# Nanobody designs against a phosphopantetheine-binding protein

Target, the phosphopantetheine-binding protein of Rhodobacter sp. NTK016B: MADDDTLARCIALIEREVPRLAGEVTPDLVFADHDLDSLDLMVFAVEAEDAFDVLIPDSALNAITTPRGLAEAVDAALRRQLGAQPA

Starting nanobody, numbered sequentially along the chain: DVQLVESGGGLVQPGGSLRLSCAASGRTIRYLPIGWFRQAPGKAREFVVAIRGRRIINDAVSLEGRFTISRDNAKNTVYLQINSLRPEDTAVYYCASIGLFGFDRAGREEVYDYWGQGTLVTVSS

Predicted structure:
Amino acid sequence: MADDDTLARCIALIEREVPRLAGEVTPDLVFADHDLDSLDLMVFAVEAEDAFDVLIPDSALNAITTPRGLAEAVDAALRRQLGAQPA
Amino acid sequence: DVQLVESGGGLVQPGGSLRLSCAASGRTIRYLPIGWFRQAPGKAREFVVAIRGRRIINDAVSLEGRFTISRDNAKNTVYLQINSLRPEDTAVYYCASIGLFGFDRAGREEVYDYWGQGTLVTVSS
């Protein structure tokens, strides 16, 4: 499950990148139902990688269809990086 | 729908440096996975390095860290900095763009959809 802060930040970046959907992006909005395609998903992924300082693998990108899915991929990437970088 | 134009090749002495440019049009480079390949005379084209956003994939062991990729989003351009040039670096250098979801396989030519024309780097011997 995605952290609520991660999800809110992912929704904010999607609304910033797709202004026509500002105020309308819900966690389970299906991108394809709103004319958002694989190019749009790449934009969201690159912006999320930058905002969260993470790397999202191709396998995770293939599974993303909603803002919640993006947030889950970000959280998974954060856990991998924290687990790979011992404190 | 993407066009890529390489530049910056030329004749250099061993130990010198060059910065190659890959200028893109049709799509913003910030979101476009870009890779560099090179082809020496009589040899198969080989992978050098690729970039997508913050991710970089390279063959650092075989290239000994002499090749550095970077991106300037304002100029819509990817750069390849080549240092400590050797005669075996003589090749035509190509930039190419990866289709979506192929970046983990950036070393494979078949994941690339669009190719530039190439720029020749000649290192005198």

All structures and binding effects here came from computation, and none was measured.

## Design 1: p.Gly102Asp

Binder Gly102, in CDR3, only grazed target Asp58. The p.Gly102Asp variant was predicted to bind about as well as the starting nanobody, which remained the working design. Aspartate made equally faint contact, perhaps too faint for the like charges to matter.

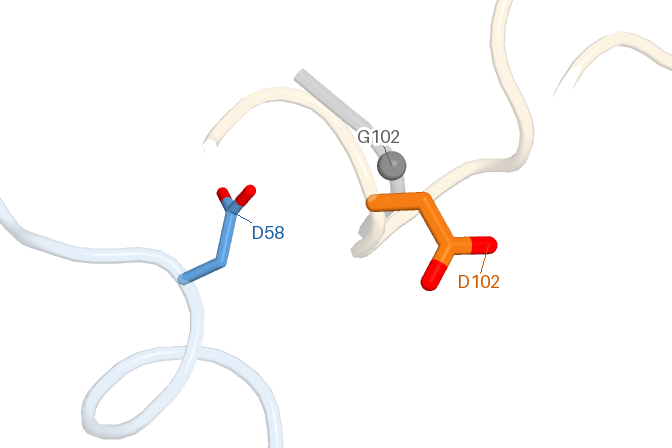
The p.Gly102Asp change near target Asp58, with the old side chain gray, the new one orange and target residues blue. Throughout, dashed lines are the polar contacts of just the one model drawn; the text goes by what most predictions agree on, which may be fewer bonds.

## Design 2: p.Tyr31Phe, p.Arg54Phe, p.Leu100Phe and p.Phe101Ile

In CDR1, binder Tyr31 lay against target Val43, Val46 and Glu47, hydrogen-bonding to the last. In CDR2, Arg54 formed salt bridges with target Asp50 and Asp53. In CDR3, Leu100 touched target Ser38, Leu39 and Met42, while Phe101 touched target Leu41, Leu61 and Asn62.

Together, the changes were predicted to impair binding severely and were dropped. No reliable bound arrangement emerged, and no single change could be blamed.

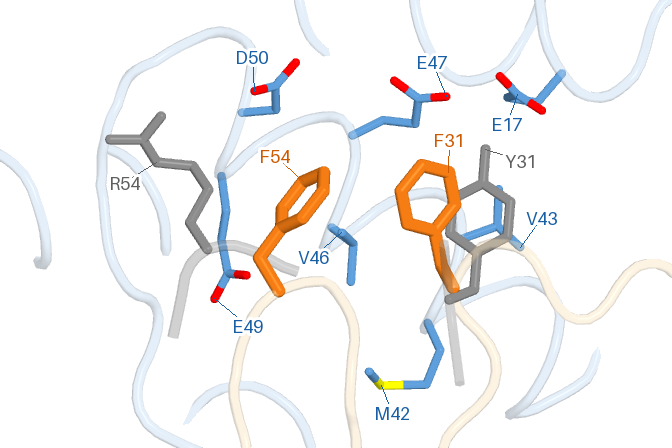
The p.Tyr31Phe and p.Arg54Phe changes near target Val43, Val46, Glu47 and Asp50.

## Design 3: p.Arg54Tyr

Binder Arg54 rested on target Asp50 and paired its charge with both that residue and Asp53. With p.Arg54Tyr in place, predicted binding fell, so arginine stayed. Tyrosine still leaned on Asp50 but formed no salt bridges, suggesting that this acidic patch rewarded positive charge.

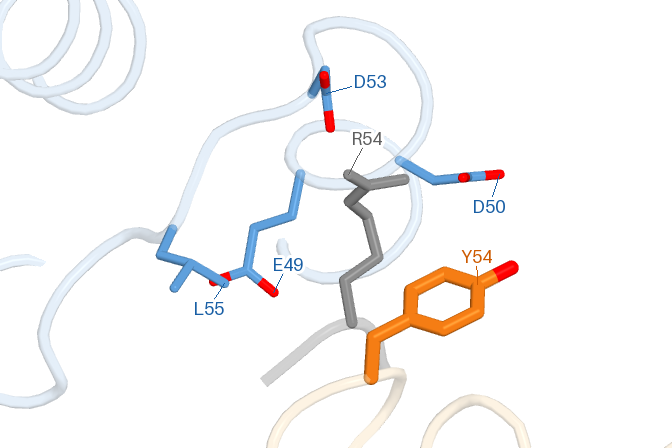
The p.Arg54Tyr change beside target Asp50 and Asp53.

## Design 4: p.Asp104Thr

Binder Asp104, in CDR3, packed against target Asp58 despite their like charges, and hydrogen bonds joined them through the backbone of each. In the modelled complex, the p.Asp104Thr variant bound less favorably than the working design and was set aside. Threonine kept only the bond from its own backbone. The lost contacts apparently outweighed any relief from repulsion.

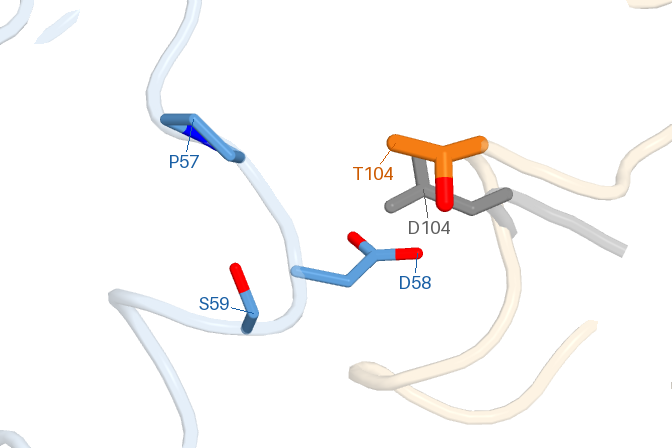
The p.Asp104Thr change near target Pro57, Asp58 and Ser59.

## Design 5: p.Arg55Ile

Binder Arg55, in CDR2, lay against target Leu55. Predicted affinity with p.Arg55Ile showed no real departure from the working design, which was kept. Isoleucine touched target Leu55 and Glu49. Binder Arg54 gained a hydrogen bond to the backbone of target Asp50, while binder Arg52 lost contact with target Met42. Packing may have mattered more than charge at position 55.

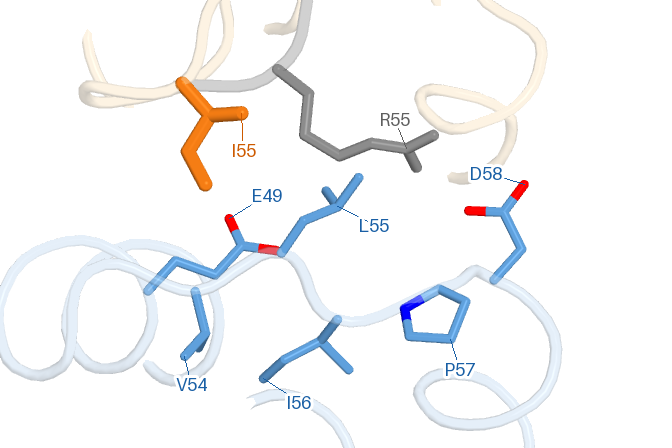
The p.Arg55Ile change near target Glu49 and Leu55.

## Design 6: p.Arg30Ala, p.Tyr31Gln, p.Gly53Gln and p.Arg55Asn

Binder Arg30, in CDR1, formed salt bridges with target Glu47 and Asp50, and Tyr31 covered target Val43, Val46 and Glu47. In CDR2, Gly53 had no lasting contact, and Arg55 touched target Leu55.

The variant was expected to bind far worse and was discarded. Its placement on the target was uncertain. Removing a positive charge and an aromatic ring from CDR1 may have contributed, but the changes were not separated.

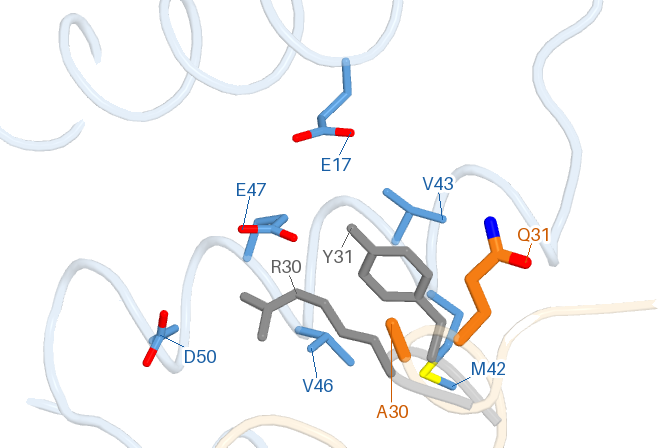
The p.Tyr31Gln and p.Arg30Ala changes, overlaid on the earlier complex near target Val43, Val46, Glu47 and Asp50.

## Design 7: p.Gly53Ser

Binder Gly53 made no consistent contact with the target. The p.Gly53Ser change made essentially no difference to computed binding and was not adopted. Serine hydrogen-bonded to target Asp50, while binder Phe101 lost contact with target Asn62, so gain and loss may have cancelled.

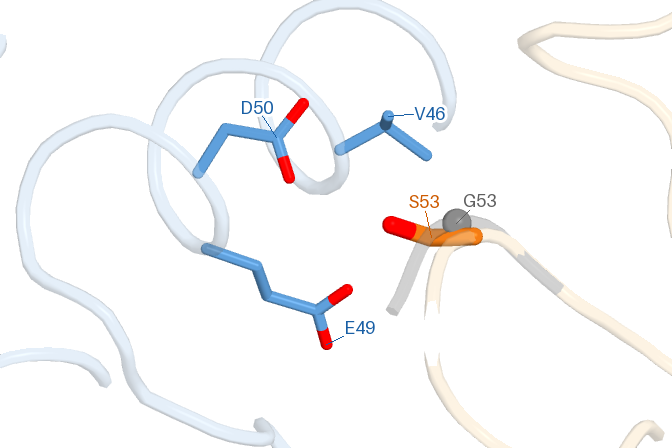
The p.Gly53Ser change near target Val46, Glu49 and Asp50.

## Design 8: p.Arg30Leu, p.Arg52His, p.Arg54Val and p.Leu100Gln

Binder Arg52, in CDR2, formed salt bridges with target Glu49 and Asp58, lay on Met42 and hydrogen-bonded to the Ile56 backbone. Binder Arg30 paired with target Glu47 and Asp50, and Arg54 with target Asp50 and Asp53. Binder Leu100 touched target Ser38, Leu39 and Met42.

With these changes in place, predicted binding fell sharply, and none was kept. The complex could not be modelled with confidence. Stripping arginines from a binder facing so acidic a surface was a plausible cause, though the polar glutamine could also have contributed.

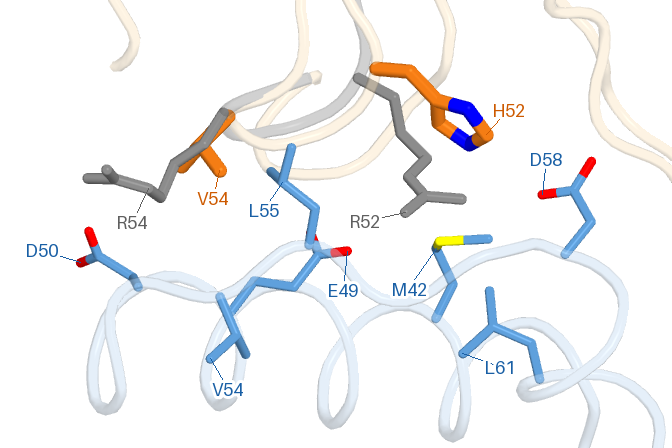
The p.Arg52His and p.Arg54Val changes, overlaid on the earlier complex near target Glu49, Asp50 and Asp58.

## Design 9: p.Asp104Tyr

Binder Asp104 packed and hydrogen-bonded against target Asp58. In simulations, the p.Asp104Tyr variant bound about as favorably as the working design, which stayed in place.

Tyrosine touched target Met42 and Asp58, and its backbone bonded to target Asn62. Binder Pro33, Arg52 and Arg54 gained contacts, while Arg55, Leu100 and Phe103 lost some. Unlike threonine, the large ring seemed to offer enough new packing to offset the losses.

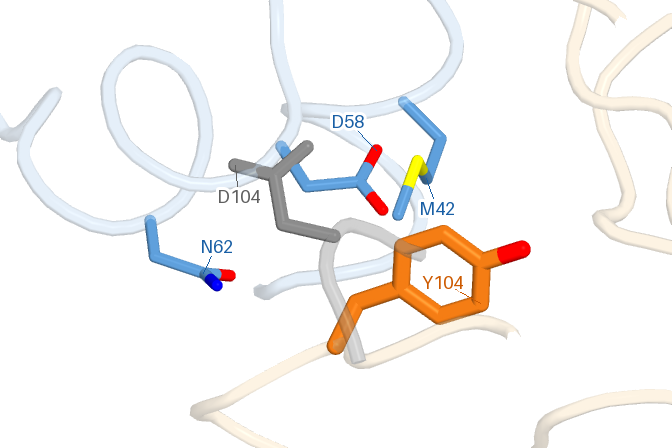
The p.Asp104Tyr change near target Met42, Asp58 and Asn62, with the old binder overlaid on the new complex.

## Design 10: p.Gly99Thr, p.Gly102Asp, p.Asp104Glu and p.Gly107Pro

All these changes lay in CDR3. Binder Gly99 and Gly107 had no stable target contacts, Gly102 brushed target Asp58, and Asp104 was hydrogen-bonded to it. Predicted affinity improved, and this variant became the working design.

Glu104 preserved the Asp58 contacts, including the close like charges, and also reached target Pro57. Thr99 and Pro107 formed no lasting contacts, and Asp102 remained marginal. Glutamate's reach may have helped, or replacing flexible glycines may have stiffened the loop. No change could be credited individually, and p.Gly102Asp alone had been neutral.

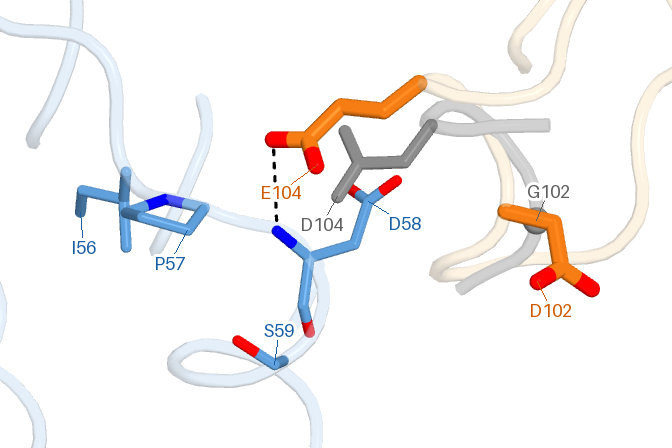
The p.Asp104Glu and p.Gly102Asp changes near target Pro57 and Asp58.

## Design 11: p.Thr28Asp

Binder Thr28, in CDR1, had no persistent contact with the target. The p.Thr28Asp variant was predicted to bind better and became the working design. Aspartate made no steady contact either, and binder Arg30 lost its salt bridge with target Glu47. The contacts did not explain the gain.

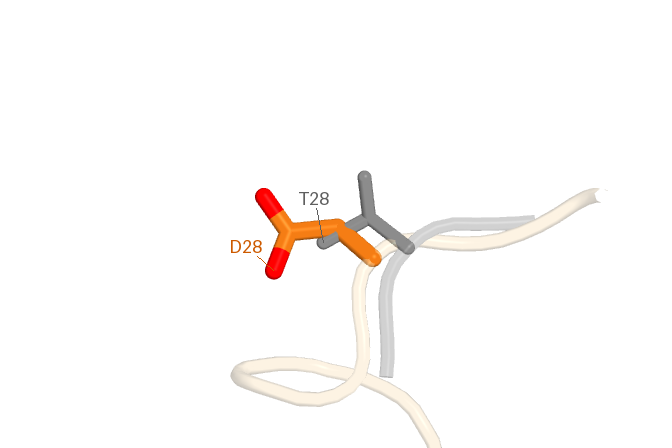
The p.Thr28Asp change, with no target residue close enough to draw.

## Design 12: p.Tyr31Phe

Binder Tyr31 packed against target Val43, Val46 and Glu47 and hydrogen-bonded to Glu47. The p.Tyr31Phe change impaired computed binding and was dropped. Phenylalanine kept the packing but lost the hydrogen bond, which pointed to the tyrosine hydroxyl as a useful part of the interface.

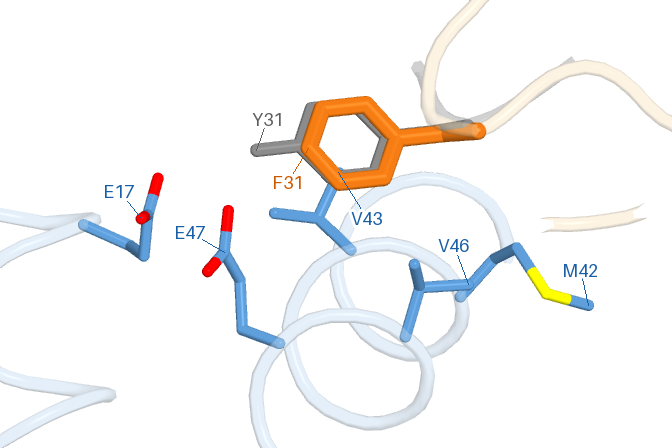
The p.Tyr31Phe change beside target Val43, Val46 and Glu47.

## Design 13: p.Arg54Tyr

In the updated working design, binder Arg54 touched target Asp50 and Asp53, with a salt bridge to the latter. With p.Arg54Tyr in place, predicted binding fell, and arginine was retained. Tyrosine lay against target Val46 and Asp50. As in design 3, ring packing seemed a poor substitute for charge pairing.

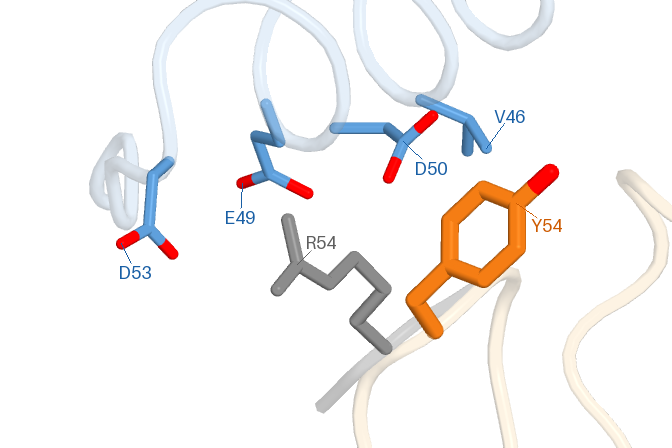
The p.Arg54Tyr change near target Val46, Asp50 and Asp53.

## Design 14: p.Arg52Gln, p.Arg54Thr, p.Asp102Ser and p.Phe103Trp

Binder Arg52 touched target Met42 and paired with Glu49 and Asp58, while binder Arg54 paired with target Asp53. In CDR3, Asp102 skimmed target Asp58, and the Phe103 backbone hydrogen-bonded to it.

In the modelled complex, the variant bound far less favorably than the working design and was abandoned. No dependable binding geometry was found. Losing the CDR2 salt bridges was a likely contributor, although the CDR3 changes could not be excluded.

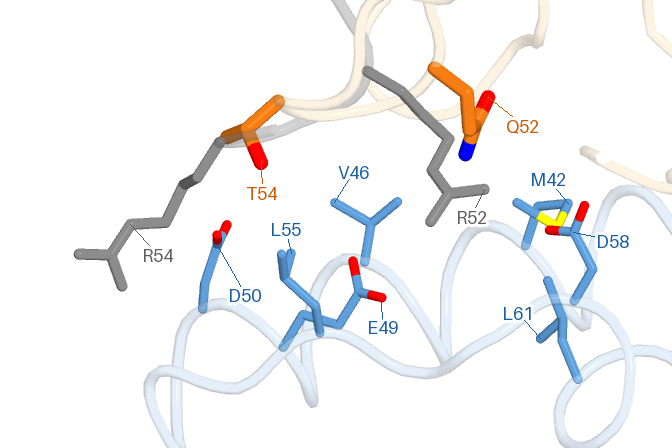
The p.Arg52Gln and p.Arg54Thr changes near target Met42, Glu49, Asp50 and Asp58.

## Design 15: p.Glu104Ser

Binder Glu104 lay against target Pro57 and Asp58 and hydrogen-bonded with Asp58. Predicted affinity with p.Glu104Ser declined steeply from the working design, so glutamate stayed.

Serine still touched target Asp58 and bonded to it through its own backbone, but lost Pro57 and the bond to the target's backbone. Binder Leu100 left target Ser38 and Leu39, and the CDR2 contacts shifted. As with threonine, a small hydroxyl side chain seemed unable to hold this part of the interface.

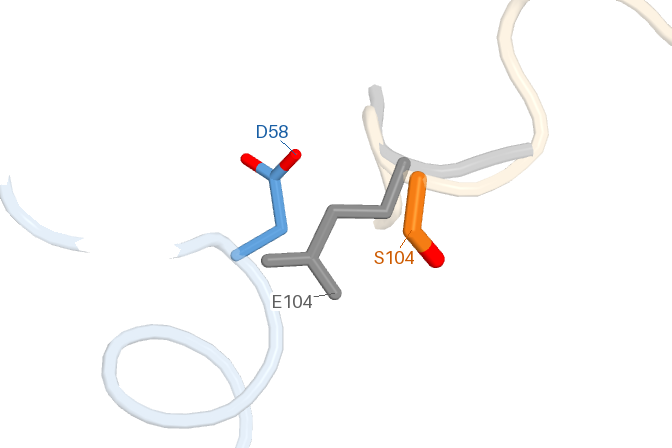
The p.Glu104Ser change beside target Asp58, with the old binder overlaid on the new complex.

## Design 16: p.Tyr31Glu

Binder Tyr31 covered target Val43 and Val46 and hydrogen-bonded to Glu47. The p.Tyr31Glu variant was expected to bind far worse and was not kept.

Glutamate touched target Leu39 and Val43, losing Val46 and Glu47. Binder Arg30 moved onto the target valines and paired with target Glu17, while binder Phe101 lost target Leu41. Losing the ring and bringing negative charge toward Glu47 probably both hurt.

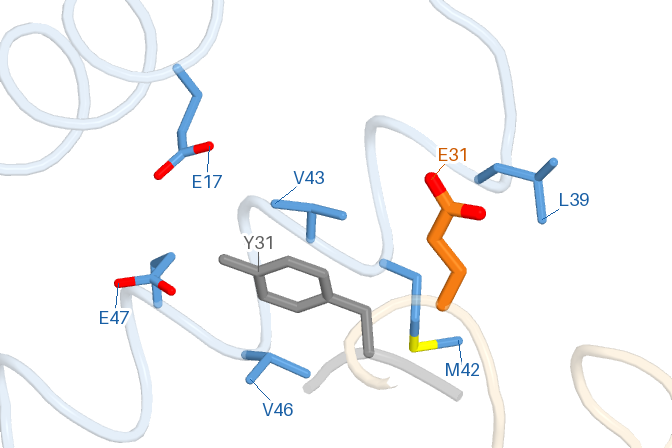
The p.Tyr31Glu change near target Leu39, Val43, Val46 and Glu47.

## The final design and what the target favored

Design 11 was the best overall, carrying p.Thr28Asp, p.Gly99Thr, p.Gly102Asp, p.Asp104Glu and p.Gly107Pro. It had a confidently modelled interface and was predicted to bind far better than the starting nanobody.

Final sequence: DVQLVESGGGLVQPGGSLRLSCAASGRDIRYLPIGWFRQAPGKAREFVVAIRGRRIINDAVSLEGRFTISRDNAKNTVYLQINSLRPEDTAVYYCASITLFDFERAPREEVYDYWGQGTLVTVSS

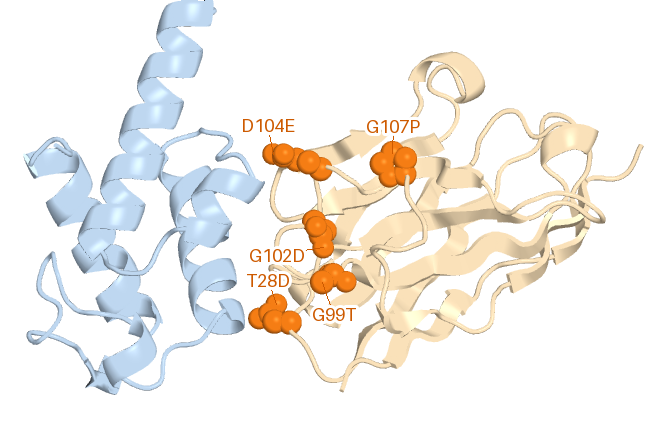
The final complex, with the target pale blue, the binder pale orange and the changed side chains as orange spheres.

The predictions favored tyrosine at binder position 31, with its ring on target Val43 and Val46 and its hydroxyl available to Glu47. They favored arginine at binder position 54, facing target Asp50 and Asp53. Binder Arg52 paired with target Glu49 and Asp58, while binder Leu100 and Phe101 covered the largely hydrophobic patch around target Leu39, Leu41, Met42 and Leu61. Those three binder residues were only changed in groups, so their importance was inferred from their contacts.

At binder position 104, the best design used glutamate against target Pro57 and Asp58, despite the like charge. Binder positions 53, 55 and 102 tolerated the single changes tried. The predictions argued against serine or threonine at 104, phenylalanine or especially glutamate at 31, tyrosine at 54, and replacing several of the main contact residues at once.